User: A leucine sits among polar and charged neighbours on a helical patch of my target, a bacterial LysR substrate-binding domain-containing protein. I have a nanobody designed against that patch.

The target sequence is: MIKAEFGMIDEIDPKKDYSAYEPQNYHCIAIDDDLYLNAWWPKLLLMQTYFHSLDHPSQALARHGVTLIPPRSLPAFQEIVLSDRRINQDDQLVDLALKIQAAIDNQKFMIHYGV

The starting nanobody is: QVQLVESGGGLVQAGDSLRLSCAASGRTDRIRNMAWFRQAPGKEREFVAAIFLLTGRTYYADSVRGRFTISKDNAKNTVNLRMNSLKSEDTAIYYCAASREIVVRIEDFGKAEYYWGQGTQVTVSS

This is the structural model for those sequences.
């Protein structure tokens, strides 16, 4: 299975390029990209994000490279995850929803590594 | 392995307010939703209100929306139902319910699997 990775950034640096692959720095978890992120794509297109750095506004989650998800977009992301009909059959989705909630509660960016 | 204890029921007059409480104990770490249902004599048990414990999002049946408020107290592991502007049609046994299932659509609350409390009587006289 192809896996995307999601983590949380403790303190966002507005000048930093986050393109380096360092998932251990952000306590990342892995999610099956081909099962979930592809299915979410129409809803993800409505979500404002950043590609690699805060200088590059974007939408959705990049298929390759790094997406930064601002706190303001996390409620929409959580609604996408919780609305997936498989929420009660796959602990990956619950784990992602919990990580999103933690980021919301602490007003933190999330980081996503594409496949 | 979850125990639910309701309290706060009683006899009140139409227009009064009442507060129900539900304390959960036992293996509560996997409980995702808590809800109130009610059953009037001769009728089926019906959904009243629910709270999704992960986010605090609340849900209400149309018959109680704007009059009832569900809330949680995480420090006491307690869910409350504040009932304002009570009507005789609200007379029922009120049941606290807890589910390990994530439910985020109002039409699905009747379909989930629940642990149930014993119920508390609410009687609203005209």
């Amino acid at each position: 299975m192809i896996k995307a990775e999601f983590g949380m950034i403790d303190e966002i640096d507005p000048k930093k390029d986050y393109s380096a692959y360092e998932p251990q720095n952000y306590h990342c978890i892995a999610i099956d990209d081909d099962l979930y992120l592809n299915a979410w794509w129409p809803k993800l297109l409505l979500m404002q994000t950043y590609f690699h750095s805060l200088d590059h506004p974007s939408q959705a989650l990049a298929r390759h490279g790094v997406t930064l998800i601002p706190p303001r977009s996390l409620p929409a992301f959580q609604e996408i995850v919780l609305s997936d009909r498989r929420i009660n059959q796959d602990d990956q989705l619950v784990d992602l929803a919990l990580k999103i909630q933690a980021a919301i509660d602490n007003q933190k960016f999330m980081i996503h590594y594409g496949v | 392995q979850v125990q639910l204890v309701e309290s706060g029921g009683g006899l009140v007059q139409a227009g009064d307010s009442l507060r129900l409480s539900c304390a959960a104990s036992g293996r509560t770490d996997r409980i995702r939703n808590m809800a109130w249902f009610r059953q009037a004599p001769g009728k089926e048990r019906e959904f009243v209100a629910a709270i999704f414990l992960l986010t605090g999002r609340t849900y209400y049946a149309d018959s109680v929306r704007g009059r009832f408020t569900i809330s949680k107290d995480n420090a006491k592991n307690t869910v409350n139902l504040r009932m304002n502007s009570l009507k005789s049609e609200d007379t029922a046994i009120y049941y606290c319910a807890a589910s390990r299932e994530i439910v985020v659509r109002i039409e699905d609350f009747g379909k989930a699997e629940y642990y149930w409390g014993q119920g508390t009587q609410v009687t609203v006289s005209s």

Expert: All structures and binding changes here are computed predictions, with no measurement to confirm them. Numbering runs sequentially along each chain, without an antibody scheme. Each round is compared with the best design so far, the parent sequence.

User: What do Phe52Leu and Arg57Pro do in the nanobody's CDR2? Phe52 rests on the target's Leu82, and Arg57 forms a salt bridge with its Glu79.

Expert: Predicted binding is weaker, and no reliable pose emerges. Proline removes the charge and constrains the backbone, which may disturb the loop.

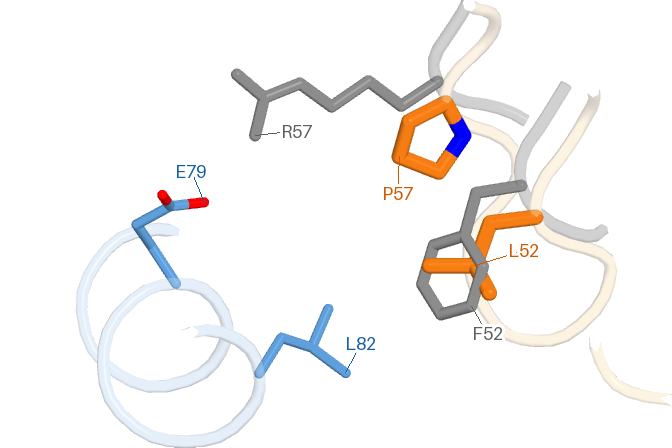
Phe52Leu and Arg57Pro near the target's Glu79 and Leu82, with old side chains gray, new ones orange and target residues blue. The close-ups each come from a single predicted structure, whose polar contacts are dashed; some don't hold up in repeat predictions, and the text doesn't count them.

User: Suppose Phe52Trp enlarges the ring on the target's Leu82, and Arg32Leu replaces a CDR1 residue that grazes its Val94?

Expert: That gives a predicted loss, with the nanobody's placement uncertain. Tryptophan may be too bulky there, though either swap could be responsible.

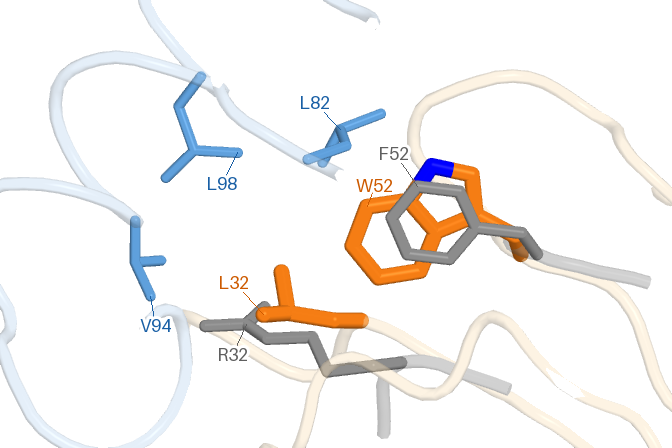
Phe52Trp and Arg32Leu with the target's Leu82, Val94 and Leu98.

User: What about Leu54Ser with Glu101His? Leu54 lies against the target's Ala97, Leu98 and Gln101, while Glu101, in CDR3, brushes its Asn88.

Expert: The pair is predicted to be severely damaging and yields no trustworthy pose. Small, polar serine probably leaves a largely hydrophobic patch uncovered.

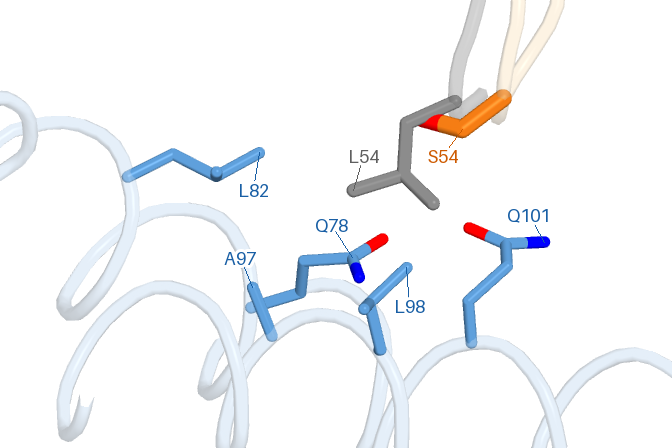
Leu54Ser, overlaid on the parent's pose, with the target's Ala97, Leu98 and Gln101.

User: Leu54Tyr puts a ring at that same patch. It comes with Ile102Trp, where the isoleucine touches the target's Ile87 and makes a backbone hydrogen bond to its Asn88.

Expert: Predicted binding is much weaker, again without a dependable pose. Two large aromatics may be more than these spaces can hold.

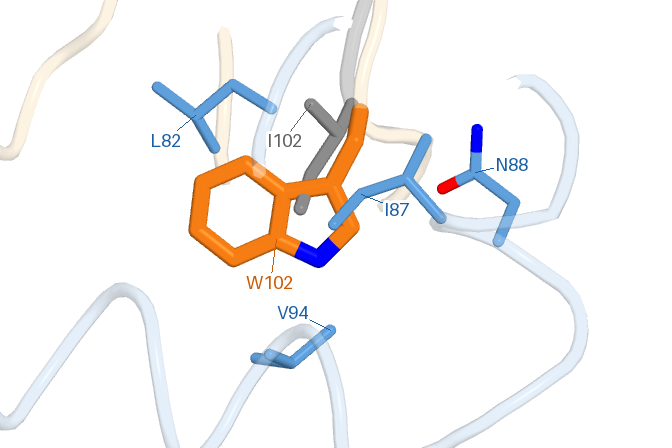
Ile102Trp, overlaid on the parent's pose, with the target's Leu82, Ile87, Asn88 and Val94.

User: How does Phe52Leu fare with Arg57Gln? The old residues contact the target's Leu82 and Glu79, respectively.

Expert: There is a large predicted gain, and this becomes the parent sequence. Leu52 only skims Leu82, and Gln57 has no lasting contact. However, the nanobody's Glu101 now settles against the target's Asn88, and its Ile102 reaches Leu82, suggesting that CDR3 seats better. The Glu79 salt bridge appears dispensable. This design differs from the first round's only at position 57, so glutamine is favored over proline there.

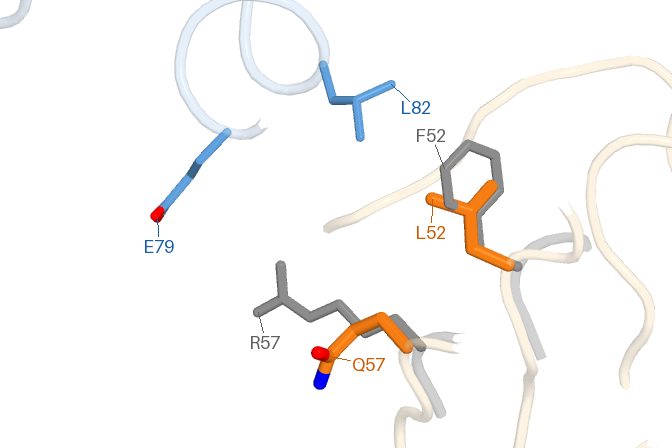
Phe52Leu and Arg57Gln beside the target's Glu79 and Leu82.

User: Next are Thr55Asn and Arg105Pro. Thr55 leans on the target's Gln101. Arg105 hydrogen-bonds to the backbone of the target's Ser83 and lies against its Arg85, close to a like charge.

Expert: A heavy loss is predicted. Asn55 makes a hydrogen bond to the target's Gln78, but Pro105 keeps no steady contact. Losing that CDR3 contact, perhaps with a distorted loop, is the likelier cause.

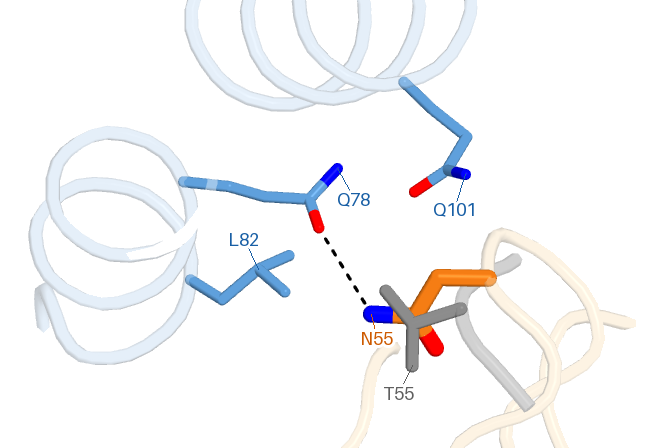
Thr55Asn among the target's Gln78, Leu82 and Gln101.

User: And Leu54Asp with Glu107Asn? Leu54 still covers the target's Ala97, Leu98 and Gln101, and Glu107 has no consistent partner.

Expert: Predicted binding is far weaker, and the pose is unresolved. Burying a carboxylate against hydrophobic residues is costly, which makes Asp54 the main suspect.

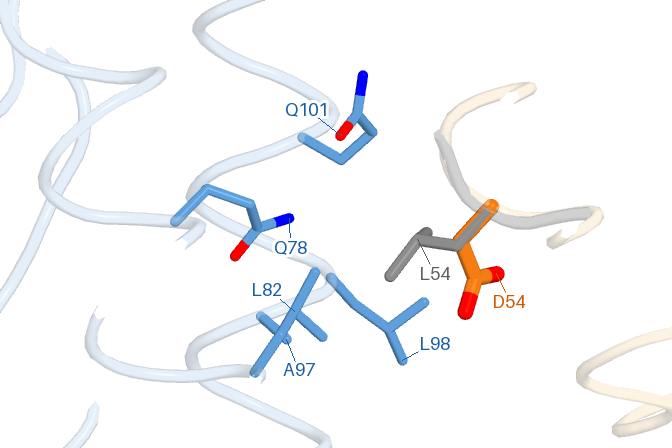
Leu54Asp, overlaid on the parent's pose, with the target's Ala97, Leu98 and Gln101.

User: What if Leu54Ile goes at that patch, and Arg105Phe replaces the arginine touching the target's Ser83 and Arg85?

Expert: The combination is predicted to be advantageous and becomes the parent sequence. Ile54 contacts Leu98 and Gln101, while Phe105 lies on Ser83 and Arg85 without the old hydrogen bond. The nanobody's Leu52 now packs against the target's Leu82, and its Glu107 forms a salt bridge with Arg85. Removing charge repulsion while keeping a broad side chain plausibly helps, though the swaps' shares cannot be separated.

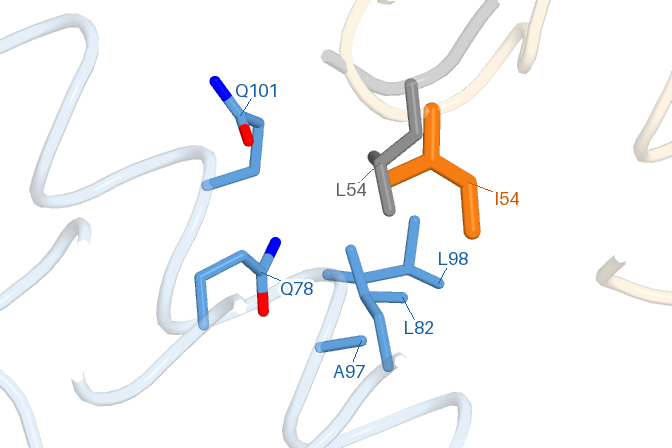
Leu54Ile with the target's Ala97, Leu98 and Gln101.

User: How about Arg32Tyr with Thr55Asn? Arg32 hardly reaches the target's Val94, and Thr55 rests on its Gln101.

Expert: Predicted binding is stronger, so both swaps enter the parent sequence. Tyr32 packs against Val94, which the nanobody's Ile102 now touches too, and Asn55 hydrogen-bonds to the target's Gln78. A ring probably covers the valine better than a charged chain does. The result also supports blaming proline for the earlier loss involving Asn55.

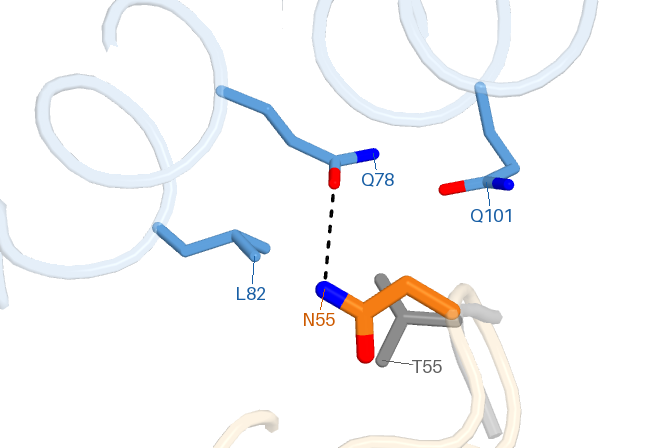
Thr55Asn near the target's Gln78, Leu82 and Gln101.

User: What comes of Arg100Gly and Gly110Asp? Arg100 just brushes the target's Asn88, and Gly110 makes no regular contact.

Expert: They are predicted to be tolerated, with binding about unchanged, and the parent sequence stays. Gly100 still brushes Asn88, and Asp110 finds no partner. Both positions seem peripheral.

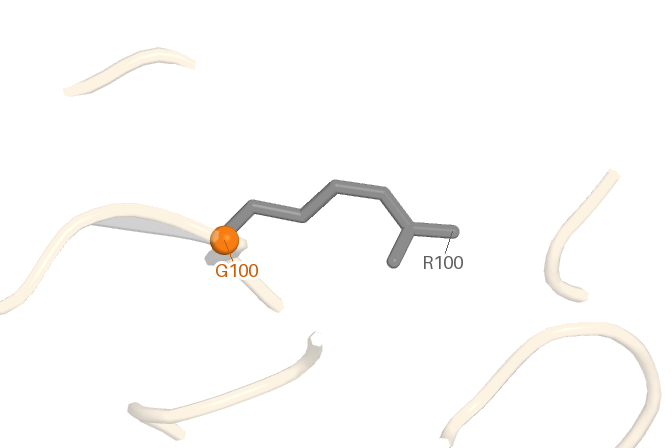
Arg100Gly, with no target residue near enough to be drawn.

User: Consider Asn55Gly with Ile102Phe. Asn55 bonds to the target's Gln78, while Ile102 touches its Leu82, Ile87 and Val94 and makes the backbone bond to Asn88.

Expert: That brings a large predicted loss. Gly55 gives up its hydrogen bond and only grazes the target's Gln101. Phe102 keeps the hydrophobic partners but loses the backbone bond. The nanobody's Leu52 and Glu101 also stop packing on Leu82 and Asn88. The ring may push the loop out of position, though the glycine could matter as much.

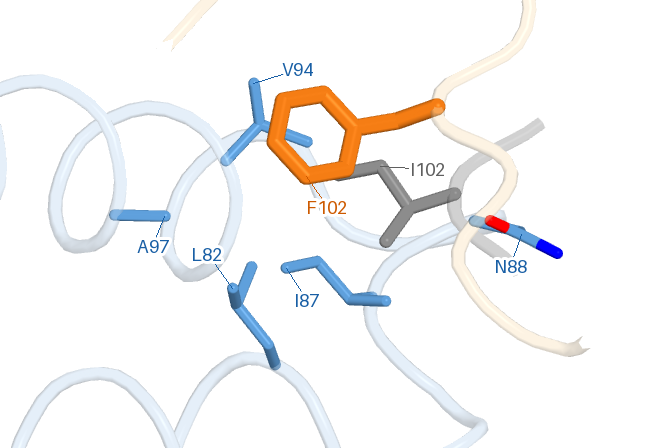
Ile102Phe amid the target's Leu82, Ile87, Asn88 and Val94.

User: And Asn55His with Glu107Asp? The old residues hold the hydrogen bond to the target's Gln78 and a salt bridge to its Arg85.

Expert: Predicted binding is much weaker. His55 trades its bond for contact with the target's Leu82, which the nanobody's Leu52 no longer packs against. Asp107 loses the salt bridge despite keeping the charge, presumably because it is too short.

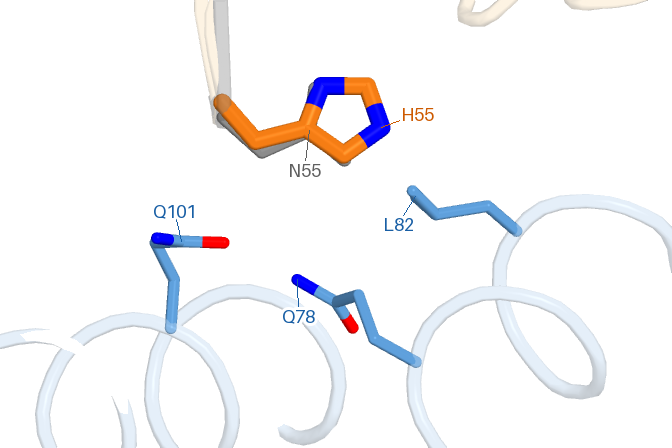
Asn55His with the target's Gln78, Leu82 and Gln101.

User: What about Ile102Val and Phe105Tyr? Ile102 spans the target's Leu82, Ile87 and Val94, and Phe105 covers its Ser83 and Arg85.

Expert: Predicted binding is essentially level, and the parent sequence is kept. Val102 retains Ile87 and the backbone bond to the target's Asn88, but loses Leu82 and Val94. Tyr105 keeps the packing and adds a hydrogen bond to the Ser83 backbone. The effects may cancel, or both may be small.

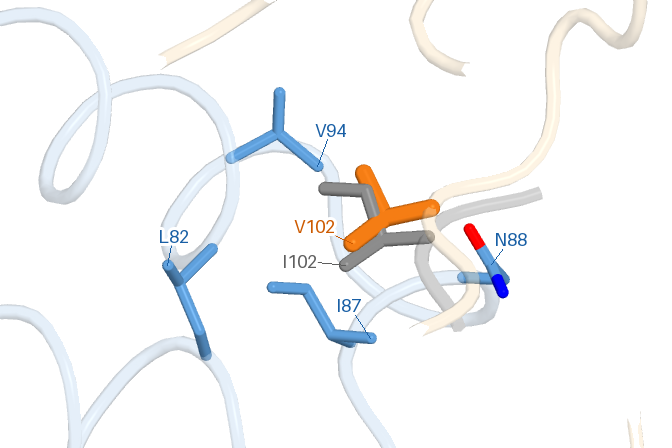
Ile102Val with the target's Leu82, Ile87, Asn88 and Val94.

User: Now take Asn55Tyr and Glu101Thr, where the asparagine bonds to the target's Gln78 and the glutamate rests on its Asn88.

Expert: These are predicted to be strongly damaging. Tyr55 lies against the target's Gln78 and Leu82 without the hydrogen bond, and Thr101 scarcely reaches Asn88. The nanobody's Leu52 loses its packing on Leu82, and its Ile102 loses Val94. Like histidine, a ring at position 55 may crowd Leu52 aside.

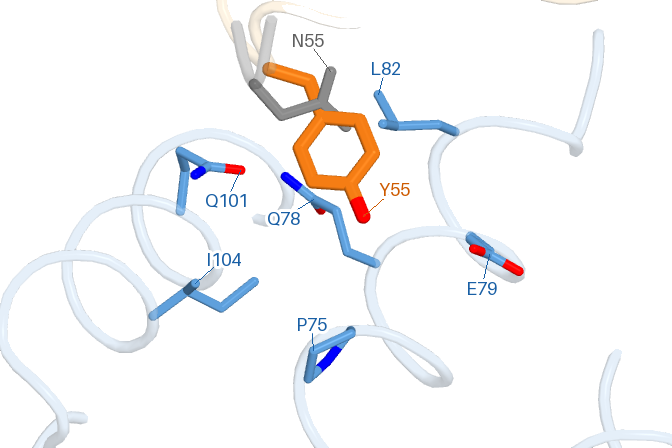
Asn55Tyr with nearby target residues, including Gln78, Glu79 and Leu82.

User: How does Val104Ala do alongside Phe105Tyr? Val104 contacts the target's Leu82, and Phe105 its Ser83 and Arg85.

Expert: The result is a predicted loss. Ala104 is barely in touch with Leu82, while Tyr105 again packs and bonds to the Ser83 backbone. Since that tyrosine also appears in a neutral round, reduced cover of Leu82 is the more probable cause.

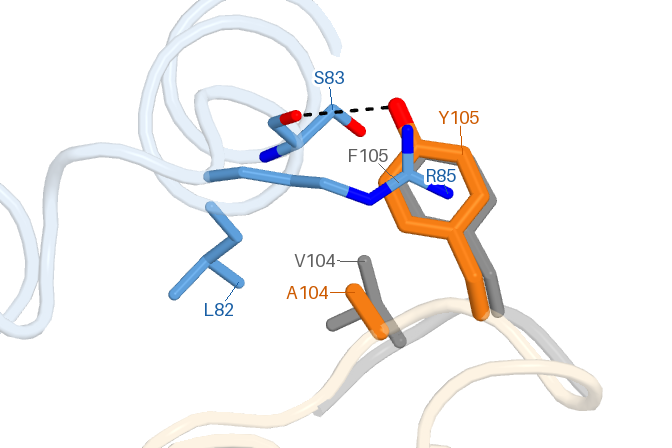
Val104Ala and Phe105Tyr beside the target's Leu82, Ser83 and Arg85.

User: What happens with Glu101Leu and Asp108Ser? Glu101 lies on the target's Asn88, and Asp108 forms a salt bridge with its Arg85.

Expert: Predicted binding is far weaker. Leu101 still packs against Asn88, but Ser108 has no stable contact, and the nanobody's Leu52 loses its packing on the target's Leu82. The missing salt bridge is a likely cause, although leucine may also suit a polar neighbour poorly.

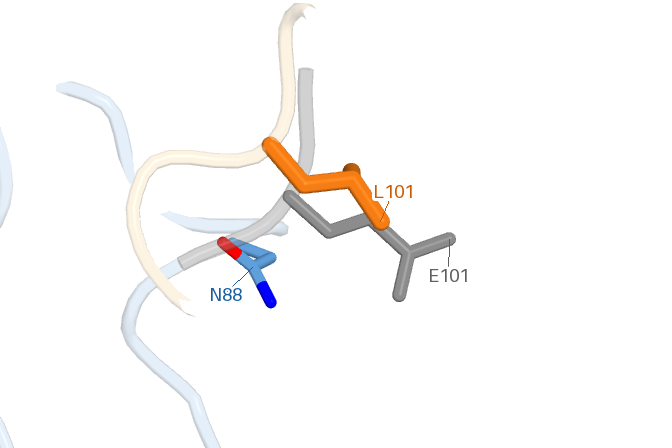
Glu101Leu next to the target's Asn88.

User: And Arg30Gln with Tyr32Ile? Arg30 forms a salt bridge with the target's Asp91, and Tyr32 sits against its Val94.

Expert: A large loss is predicted. Neither new residue holds a steady contact. Glutamine lacks the charge and isoleucine probably lacks the reach, so CDR1 seems to lose its grip.

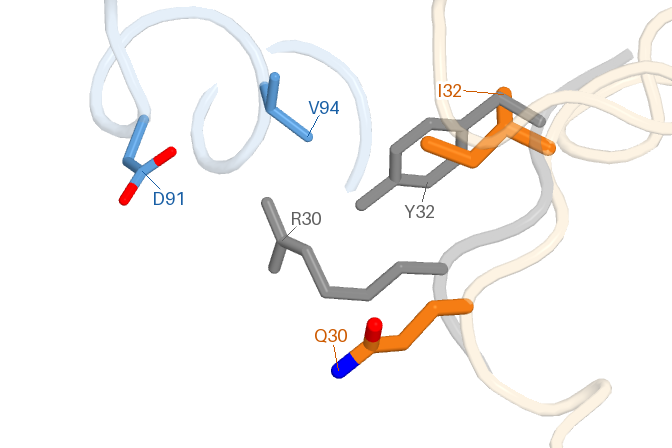
Arg30Gln and Tyr32Ile with the target's Asp91 and Val94.

User: Which design is best overall?

Expert: It is the parent sequence carrying Arg32Tyr, Phe52Leu, Leu54Ile, Thr55Asn, Arg57Gln and Arg105Phe. Its predicted binding is much stronger than the starting nanobody's, and its interface is modelled with confidence.

Its sequence is: QVQLVESGGGLVQAGDSLRLSCAASGRTDRIYNMAWFRQAPGKEREFVAAILLINGQTYYADSVRGRFTISKDNAKNTVNLRMNSLKSEDTAIYYCAASREIVVFIEDFGKAEYYWGQGTQVTVSS

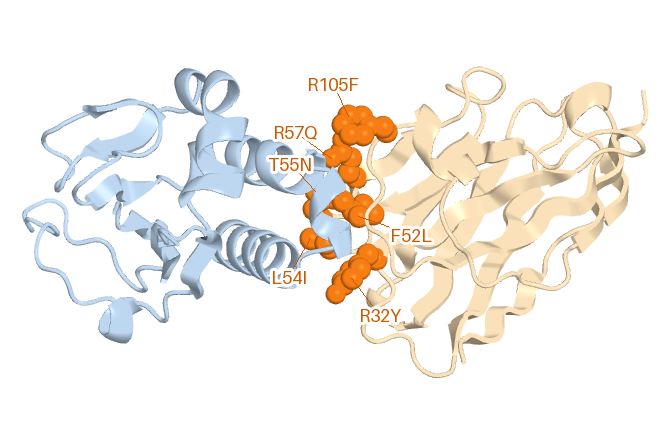
The final complex, with the target pale blue, the nanobody pale orange and side chains that differ from the start as orange spheres.

User: So what does this target want from a binder?

Expert: The predictions favor moderately sized aliphatic side chains at the centre: the nanobody's Leu52, Ile102 and Val104 around the target's Leu82, and Ile54 on its Leu98. Ile102 also reaches the target's Ile87 and Val94, with its backbone bonded to Asn88. Aromatic rings are favored at binder position 32, over Val94, and at 105, over Ser83 and Arg85.

Around this core, they favor matched polar partners: the nanobody's Asn55 for Gln78, Glu101 against Asn88, Arg30 for Asp91, and Glu107 and Asp108 for Arg85.

Because the swaps come in pairs, individual blame remains an inference. With that caution, the predictions argue against proline at binder positions 57 and 105, large rings at 52, 54, 55 and 102, polar or charged residues at 54, shrinking Val104, and shortening or neutralizing the side chains that form salt bridges with the target's Arg85 and Asp91.